# Mutations in an antibody Fv directed at a mycobacterial transcriptional regulator

The target is a transcriptional regulatory protein from the Mycobacteriaceae, or possibly one domain of it.

Target sequence: MATTKPDKLRDRQLVELRNAYEGGASIRTLAASTGRSYGSVHSMLRESGVAMRSRGGPNHRTRSR

Starting antibody Fv: VH: QVQLQQSGSELVRPGASVKLSCKASGYTFTSLGVHWVKQRPGQGLEWIGTIVFQSGRKYYDEKFKNKATLTVDTSSSTAFMQLSSLTSEDSAVYFCTRRVYDDETEESYDYWGQGTLVTVSA VL: QAVVTQESALTTSPGETVTLTCRSSTGAVRLPQIANWVQEKPDHFFTGLIGDGNVRVPGVPARFSGSLIGHKAALTITGAQTEDESVYFCALLYSPHLVFGGGTKLTVL

Predicted complex (target, then binder):
């Protein structure tokens, strides 16, 4: 019944970013590889529903080590 | 610090199943996957699959989709891999690994468990 | 299916610079952004060297560096030392799959 349509391209882009992020890719790497801004990738990852990793800060730096 | 502690070696018979564990300790990003990797003696590394703690999403290499079953227990921060219908070709060291990237500090980490030896003896 | 290819073996001498390469069969990957390098020491002891964005893992000696050379990911050891004799694997993320190269055995004589 349901088929993949051209208007679903956005959903695939979100899933691809999510999968790469969950696989360990940084937001910076995803931005560079897709030609998107950091903010755009960040926003798309949030839209995908993935739990975002720390955006950084003094407390996060001391714990990431 | 992140550490990955794997379960001990296994000596098993053909046709049996085994369940390996990989406990993550320290700071852990729930959105990151735990990758499972196979190394046979004298061979390179084969990616088996990945499981993500938060979502439970699982990804398998086609070669392993009917061999391995990945699960997680988020309360104990432990990932599991069950290998079924064991044959001599399943004798290997199995690793769990995580890649951690901190966008703020621009630091990259690649953590490996110590490996679990599985020996399938006829 | 993506195939990741590395030199099977390389030989160098103490103090020399050696470069290991990692090529993707797909040709569509931006290798410096997603290539990771790991070292295997005796008895299956793996330690990460270079992570995402060619960033050195903290604690890894500065003689190790990652780069892109001619559409290949590259690991360069500047001033090789005898303890660098190991097998080196590269790993590429072809989301959601992680694909390892066959490993390069580096001999330091």
């Amino acid at each position: 019944m349901a088929t993949t349509k051209p208007d679903k391209l956005r959903d695939r882009q979100l899933v691809e970013l999510r999968n790469a992020y969950e696989g360990g890719a940084s937001i910076r790497t995803l931005a560079a590889s897709t030609g998107r801004s950091y903010g755009s990738v960040h926003s798309m990852l949030r839209e995908s529903g993935v739990a975002m990793r720390s955006r950084g800060g003094p407390n996060h730096r001391t714990r990431s080590r | 610090q992140v550490q990955l502690q794997q379960s001990g070696s296994e000596l098993v018979r053909p046709g049996a199943s085994v369940k390996l564990s990989c406990k993550a300790s320290g700071y852990t990003f729930t959105s990151l996957g735990v990758h499972w990797v196979k190394q046979r003696p004298g061979q390179g590394l084969e990616w088996i699959g990945t499981i993500v703690f938060q979502s439970g999403r699982k990804y398998y290499d086609e070669k392993f989709k009917n061999k391995a079953t990945l699960t997680v227990d988020t309360s104990s921060s432990t990932a599991f891999m069950q290998l079924s219908s064991l044959t001599s070709e399943d004798s290997a060291v199995y690793f769990c690994t995580r890649r951690v990237y901190d966008d703020e500090t621009e630091e990259s980490y690649d953590y490996w468990g110590q490996g679990t030896l599985v020996t399938v003896s006829a | 299916q993506a195939v990741v290819t590395q030199e099977s073996a390389l030989t160098t001498s103490p103090g020399e610079t050696v470069t290991l390469t990692c090529r993707s069969s797909t040709g569509a990957v931006r290798l410096p952004q997603i290539a990771n390098w790991v070292q295997e020491k005796p008895d299956h002891f793996f330690t990460g060297l270079i992570g995402d964005g060619n960033v050195r893992v903290p604690g890894v000696p500065a003689r190790f560096s990652g780069s892109l050379i001619g559409h290949k990911a590259a690991l360069t050891i500047t001033g090789a030392q005898t303890e660098d004799e190991s097998v080196y694997f590269c790993a590429l993320l072809y989301s959601p799959h992680l694909v390892f190269g066959g490993g390069t055995k580096l001999t330091v004589l």

The site centers on two helical stretches and their connecting loop, from Arg18 to Ser33, with Tyr38 and the loop from Gly49 to Arg55 alongside. Binder residues carry the prefix H: (heavy) or L: (light), target residues have none, and numbering is sequential along each chain. Every structure described, and every gain, loss or neutral effect, is a computational estimate rather than a measurement.

## H:Gly33 to Arg and H:Glu106 to Trp

H:Gly33 forms a backbone-to-backbone hydrogen bond with Glu22, and H:Glu106 a salt bridge with Arg28. For the mutant carrying Arg and Trp, predicted association is disfavored relative to the starting design. No reliable binding geometry emerges. Crowding near Glu22 or loss of the charge pair could be responsible.

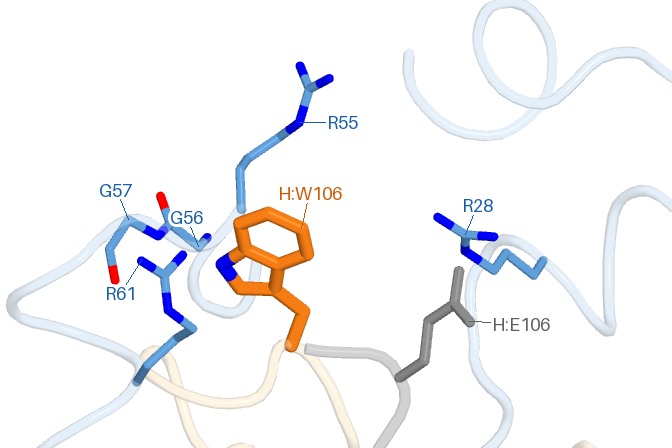
H:Glu106 to Trp, overlaid on the earlier pose near Arg28 and Arg55, with the old side chain gray, the new one orange and target residues blue. Throughout, dashed lines are the polar contacts of just the one model drawn; the discussion ignores those that don't recur across predictions.

## H:Asp103 to Met and L:Leu93 to Glu

H:Asp103 lies against Ser26, Ile27 and Tyr38 and hydrogen-bonds to the Ile27 and Arg28 backbone, while L:Leu93 grazes Ala20, Gly23 and Ala25. Modelling this pair suggests poorer binding. The mutant cannot be placed with confidence. Methionine may forfeit the polar contacts, or glutamate may bring charge onto a nonpolar patch.

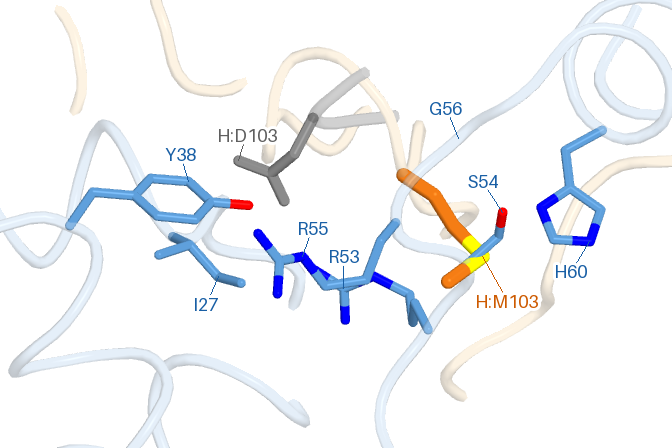
H:Asp103 to Met, overlaid on the earlier pose near Ile27 and Tyr38.

## H:Tyr109 to Phe and L:Asp52 to Tyr

H:Tyr109 has no persistent target contact, whereas L:Asp52 hydrogen-bonds to Ser26 and Thr29. Predicted affinity declines from the best design so far. The geometry is uncertain. A bulky ring in a compact polar site is the likelier cause, although neither mutation is tested alone.

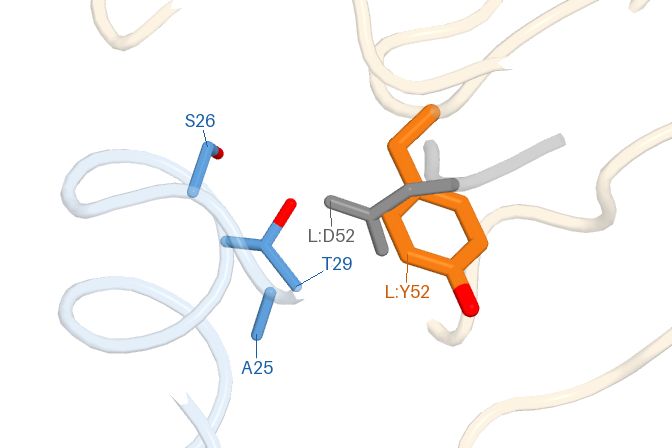
L:Asp52 to Tyr, with Ala25, Ser26 and Thr29.

## L:Asp52 to Glu

This mutation lengthens the acid that bonds to Ser26 and Thr29. Computed association is on par with the best design so far, and aspartate stays. Glutamate preserves the hydrogen bonds while the binder shifts, suggesting that the site accommodates either length of carboxylate.

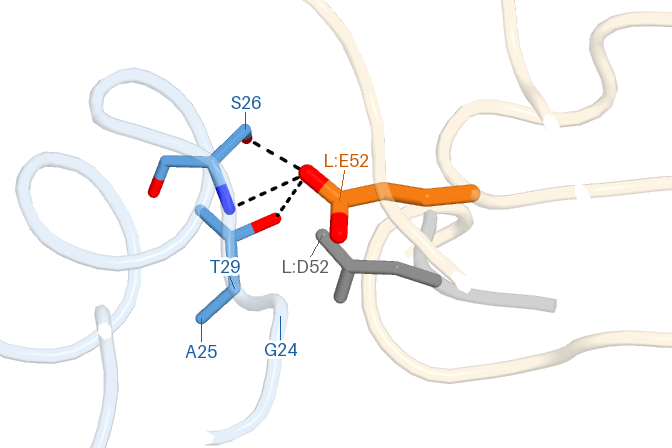
L:Asp52 to Glu, with Gly24, Ala25, Ser26 and Thr29.

## H:Val52 to Leu

H:Val52 rests against Glu22. Modelling leucine suggests essentially unchanged binding, and valine stays. Leucine makes the same contact, and polar interactions gained and lost elsewhere may offset one another.

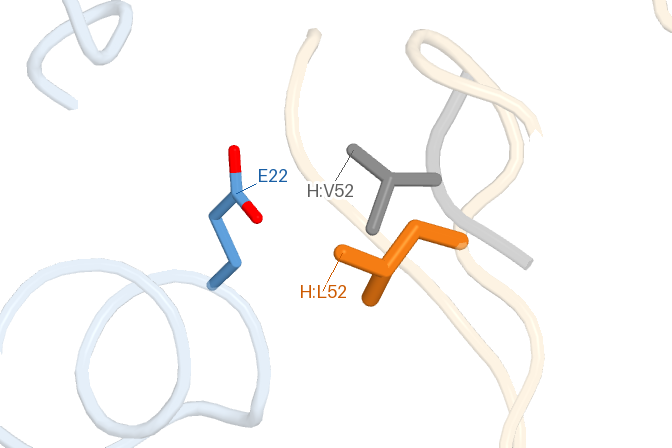
H:Val52 to Leu, with Glu22.

## H:Arg57 to Ala

H:Arg57 forms a salt bridge with Glu22 but also lies against the like-charged Arg18. With alanine, expected affinity falls below that of the best design so far. No dependable pose results, but the salt bridge and packing plausibly outweigh the repulsion.

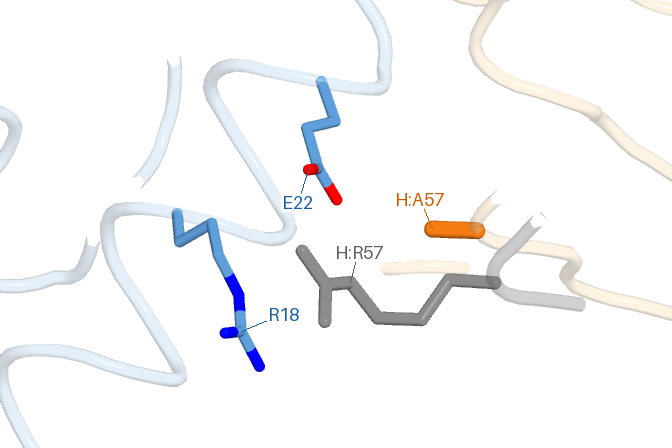
H:Arg57 to Ala, with Arg18 and Glu22.

## H:Arg99 to Phe

H:Arg99 only brushes Gly23 and Gly24. For the phenylalanine mutant, predicted association is favored over the best design so far, and the mutation is carried forward.

The ring merely skims Gly24, so direct contacts do not explain the gain. Elsewhere, Arg28 trades its salt bridge with H:Glu106 for one with L:Asp52 and gains a hydrogen bond from L:Asn54. Removing a positive charge facing an arginine-rich target may help.

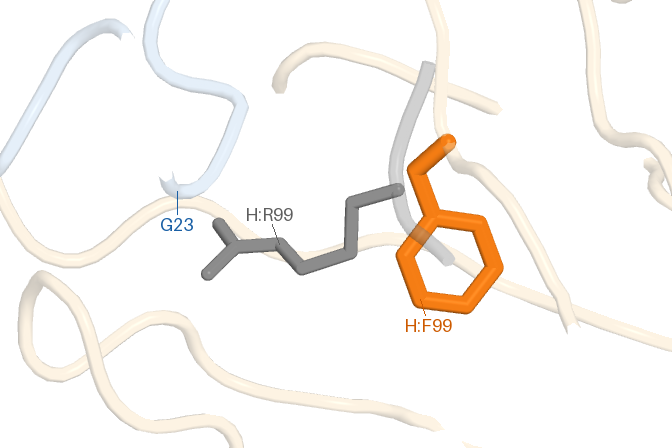
H:Arg99 to Phe, with Gly23.

## H:Arg57 to Thr

In the updated design, H:Arg57 still pairs with Glu22 beside Arg18. Modelling threonine suggests poorer binding. As with alanine, the complex is poorly defined, and both results point to a need for a long, positive side chain that reaches Glu22.

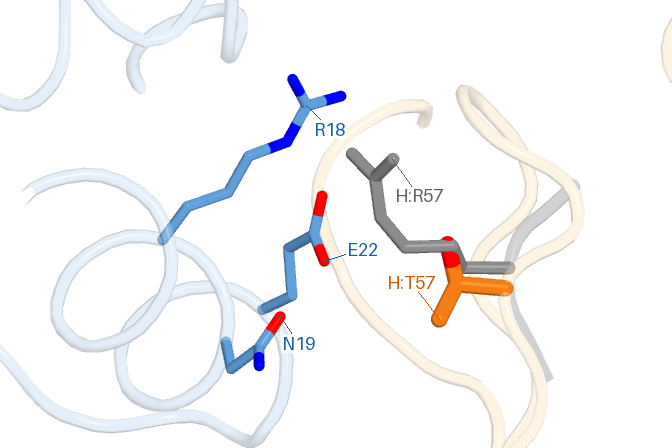
H:Arg57 to Thr, with Arg18, Asn19 and Glu22.

## H:Asp103 to Ile

H:Asp103 contacts Ser26, Ile27 and Tyr38 and hydrogen-bonds to the Ile27 backbone. With isoleucine, predicted affinity declines. Only the Tyr38 contact survives, the binder shifts, and H:Tyr101 leaves Arg28. A small acid probably suits the start of this helix, where backbone amides are exposed, better than a hydrocarbon does.

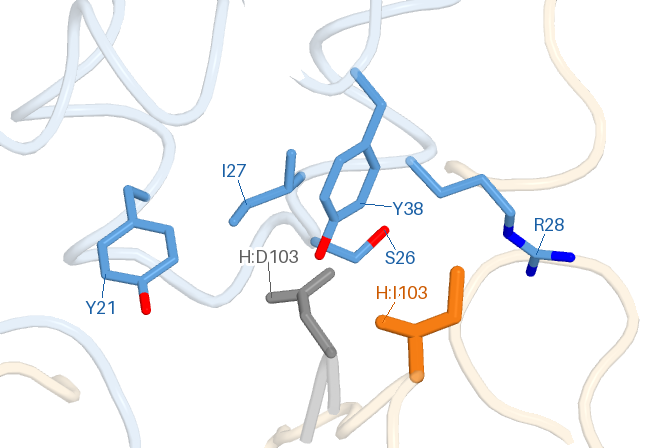
H:Asp103 to Ile, with Ser26, Ile27, Arg28 and Tyr38.

## H:Gln54 to Gly and H:Asp103 to Tyr

H:Gln54 hydrogen-bonds to the Gly49 and Ala51 backbone and touches Val50, while H:Asp103 meets Ser26, Ile27 and Tyr38. For this double mutant, computed association is disfavored relative to the best design so far.

In a shifted pose, glycine loses hold of the loop, and tyrosine keeps the Ile27 hydrogen bond but loses Tyr38. Either loss could account for the decline.

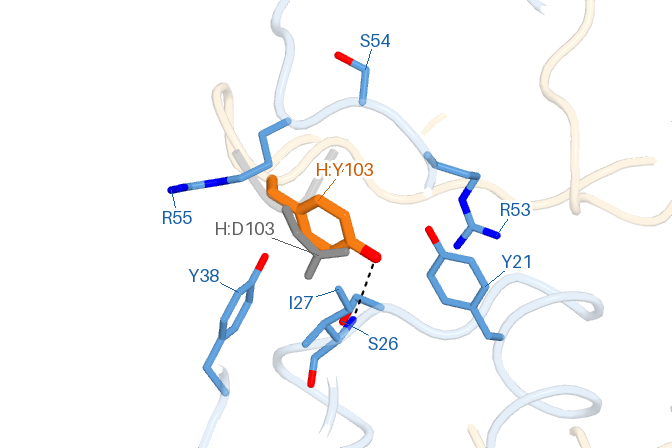
H:Asp103 to Tyr, with Ser26, Ile27 and Tyr38.

## H:Tyr59 to Pro

H:Tyr59 leans on Asn19 and hydrogen-bonds to both Asn19 and Glu22. Modelling proline suggests weaker binding. The new residue makes no lasting target contact, probably because it lacks tyrosine's reach and hydroxyl group.

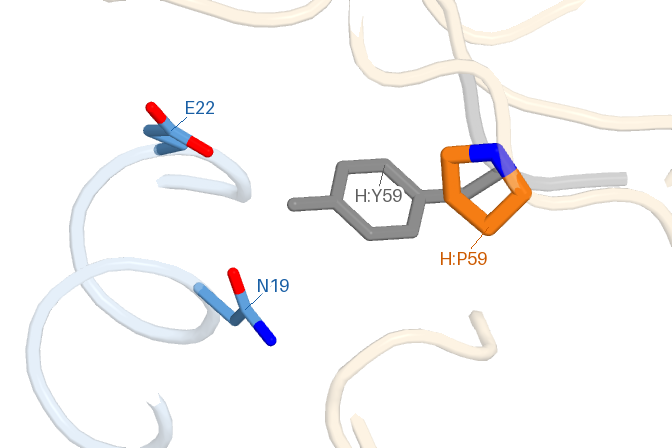
H:Tyr59 to Pro, with Asn19 and Glu22.

## H:Leu32 to Arg

H:Leu32 sits against Arg53. With arginine, predicted affinity improves over the best design so far, and the mutation is kept.

Arginine lies along Tyr21 and hydrogen-bonds to the Tyr21 and Ala25 backbone, while H:His35 settles against Gly23 and L:Leu31 against Thr29. Its guanidinium group probably satisfies carbonyl oxygens exposed where the helix turns into a loop, which leucine cannot do.

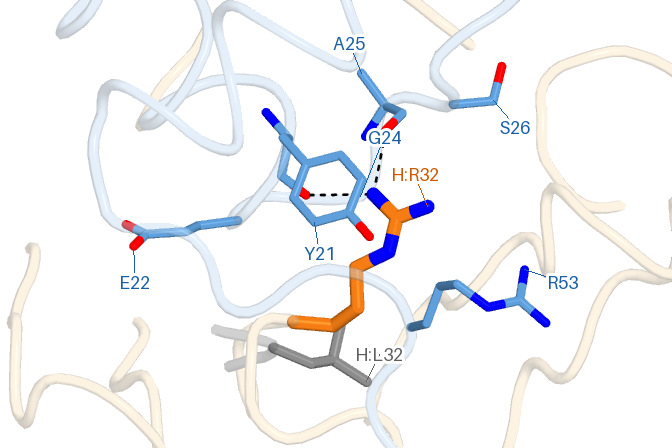
H:Leu32 to Arg, with Tyr21, Gly24, Ala25 and Arg53.

## H:Phe29 to His and L:Asp52 to Arg

H:Phe29 now has no stable target contact, while L:Asp52 bonds to Ser26 and Thr29 and pairs with Arg28. For this mutant, predicted association is strongly disfavored relative to the best design so far.

Histidine remains unengaged, arginine only grazes Gly24, and the binder moves. Charge reversal beside Arg28, with the lost hydrogen bonds, is the likely cause, though the histidine's share is unknown.

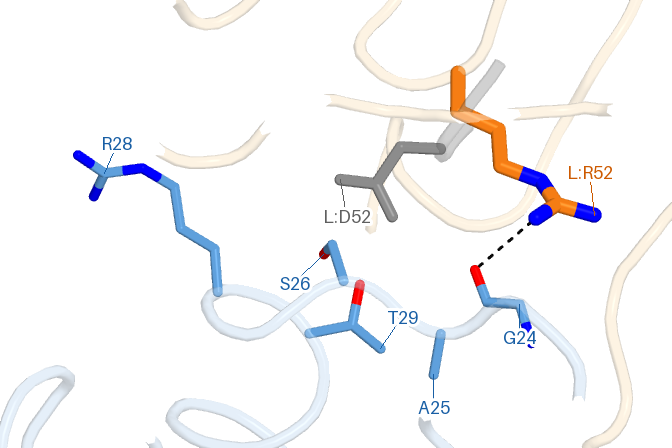
L:Asp52 to Arg, with Gly24, Ser26, Arg28 and Thr29.

## L:Pro32 to Phe and L:Pro96 to Gly

L:Pro32 contacts Ser33, and L:Pro96 lightly touches Asn19. Modelling the pair suggests better binding, and both mutations are carried forward.

Phenylalanine spreads across Ala20, Ala25, Thr29, Leu30 and Ser33, and its backbone hydrogen-bonds to Ser33. Glycine only skirts Asn19 and Ala20. Elsewhere, H:Ser55 gains a hydrogen bond to Glu22, as does H:Asp103 to Tyr38. Covering the largely nonpolar patch between the helices plausibly explains the gain, but glycine may contribute by relaxing its loop.

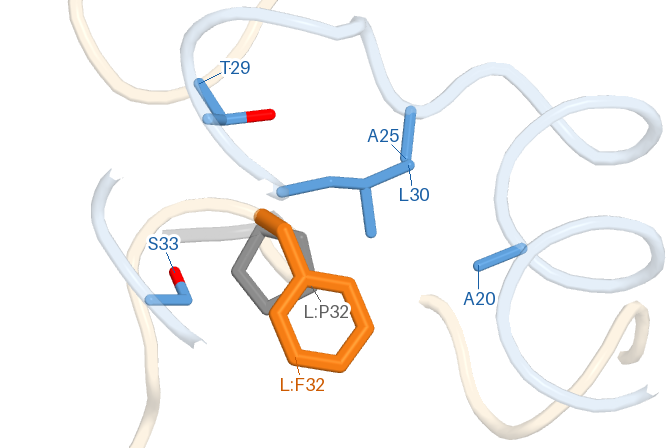
L:Pro32 to Phe, with Ala20, Ala25, Thr29, Leu30 and Ser33.

## H:Ser31 to Asn

H:Ser31 makes glancing contact with Tyr21, Glu22, Val50 and Ala51. With asparagine, expected affinity shows no clear departure from the best design so far, and serine stays. Asparagine meets Tyr21 and Val50 and bonds to the Ala51 backbone, but H:Gln54 loses its bond to Gly49, perhaps cancelling the benefit.

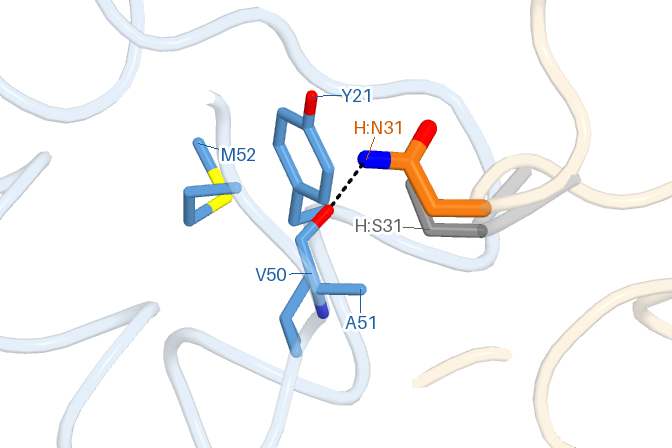
H:Ser31 to Asn, with Tyr21, Val50 and Ala51.

## The final design and what the target favors

The best design overall combines H:Leu32 to Arg, H:Arg99 to Phe, L:Pro32 to Phe and L:Pro96 to Gly. It is predicted to bind far better than the starting design, with moderate confidence in the modelled interface.

Final sequences: VH: QVQLQQSGSELVRPGASVKLSCKASGYTFTSRGVHWVKQRPGQGLEWIGTIVFQSGRKYYDEKFKNKATLTVDTSSSTAFMQLSSLTSEDSAVYFCTRFVYDDETEESYDYWGQGTLVTVSA VL: QAVVTQESALTTSPGETVTLTCRSSTGAVRLFQIANWVQEKPDHFFTGLIGDGNVRVPGVPARFSGSLIGHKAALTITGAQTEDESVYFCALLYSGHLVFGGGTKLTVL

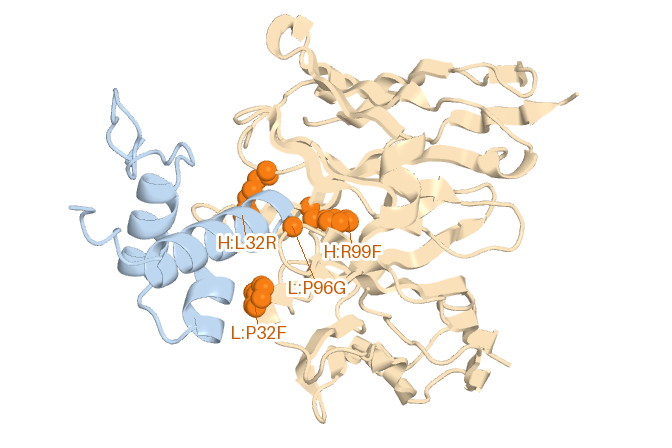
The final complex, with the target pale blue, the binder pale orange and side chains that differ from the start as orange spheres.

The predictions favor a binder that surrounds Glu22 with polar partners, notably a long cation at H:57 and tyrosine at H:59, and that engages the backbone from Tyr21 to Ala25 with arginine at H:32. Around Ser26, Arg28 and Tyr38 they favor acids: aspartate or glutamate at L:52, and aspartate at H:103. They also prefer phenylalanine to arginine at H:99, and an aromatic ring at L:32 over the patch between the helices, tested only with glycine at L:96. Conservative changes at H:31 and H:52 appear neutral.

The predictions argue against shortening H:Arg57, placing proline at H:59 or making H:103 hydrophobic. On the less direct evidence of double mutants, they also discourage a bulky aromatic or positive residue at L:52.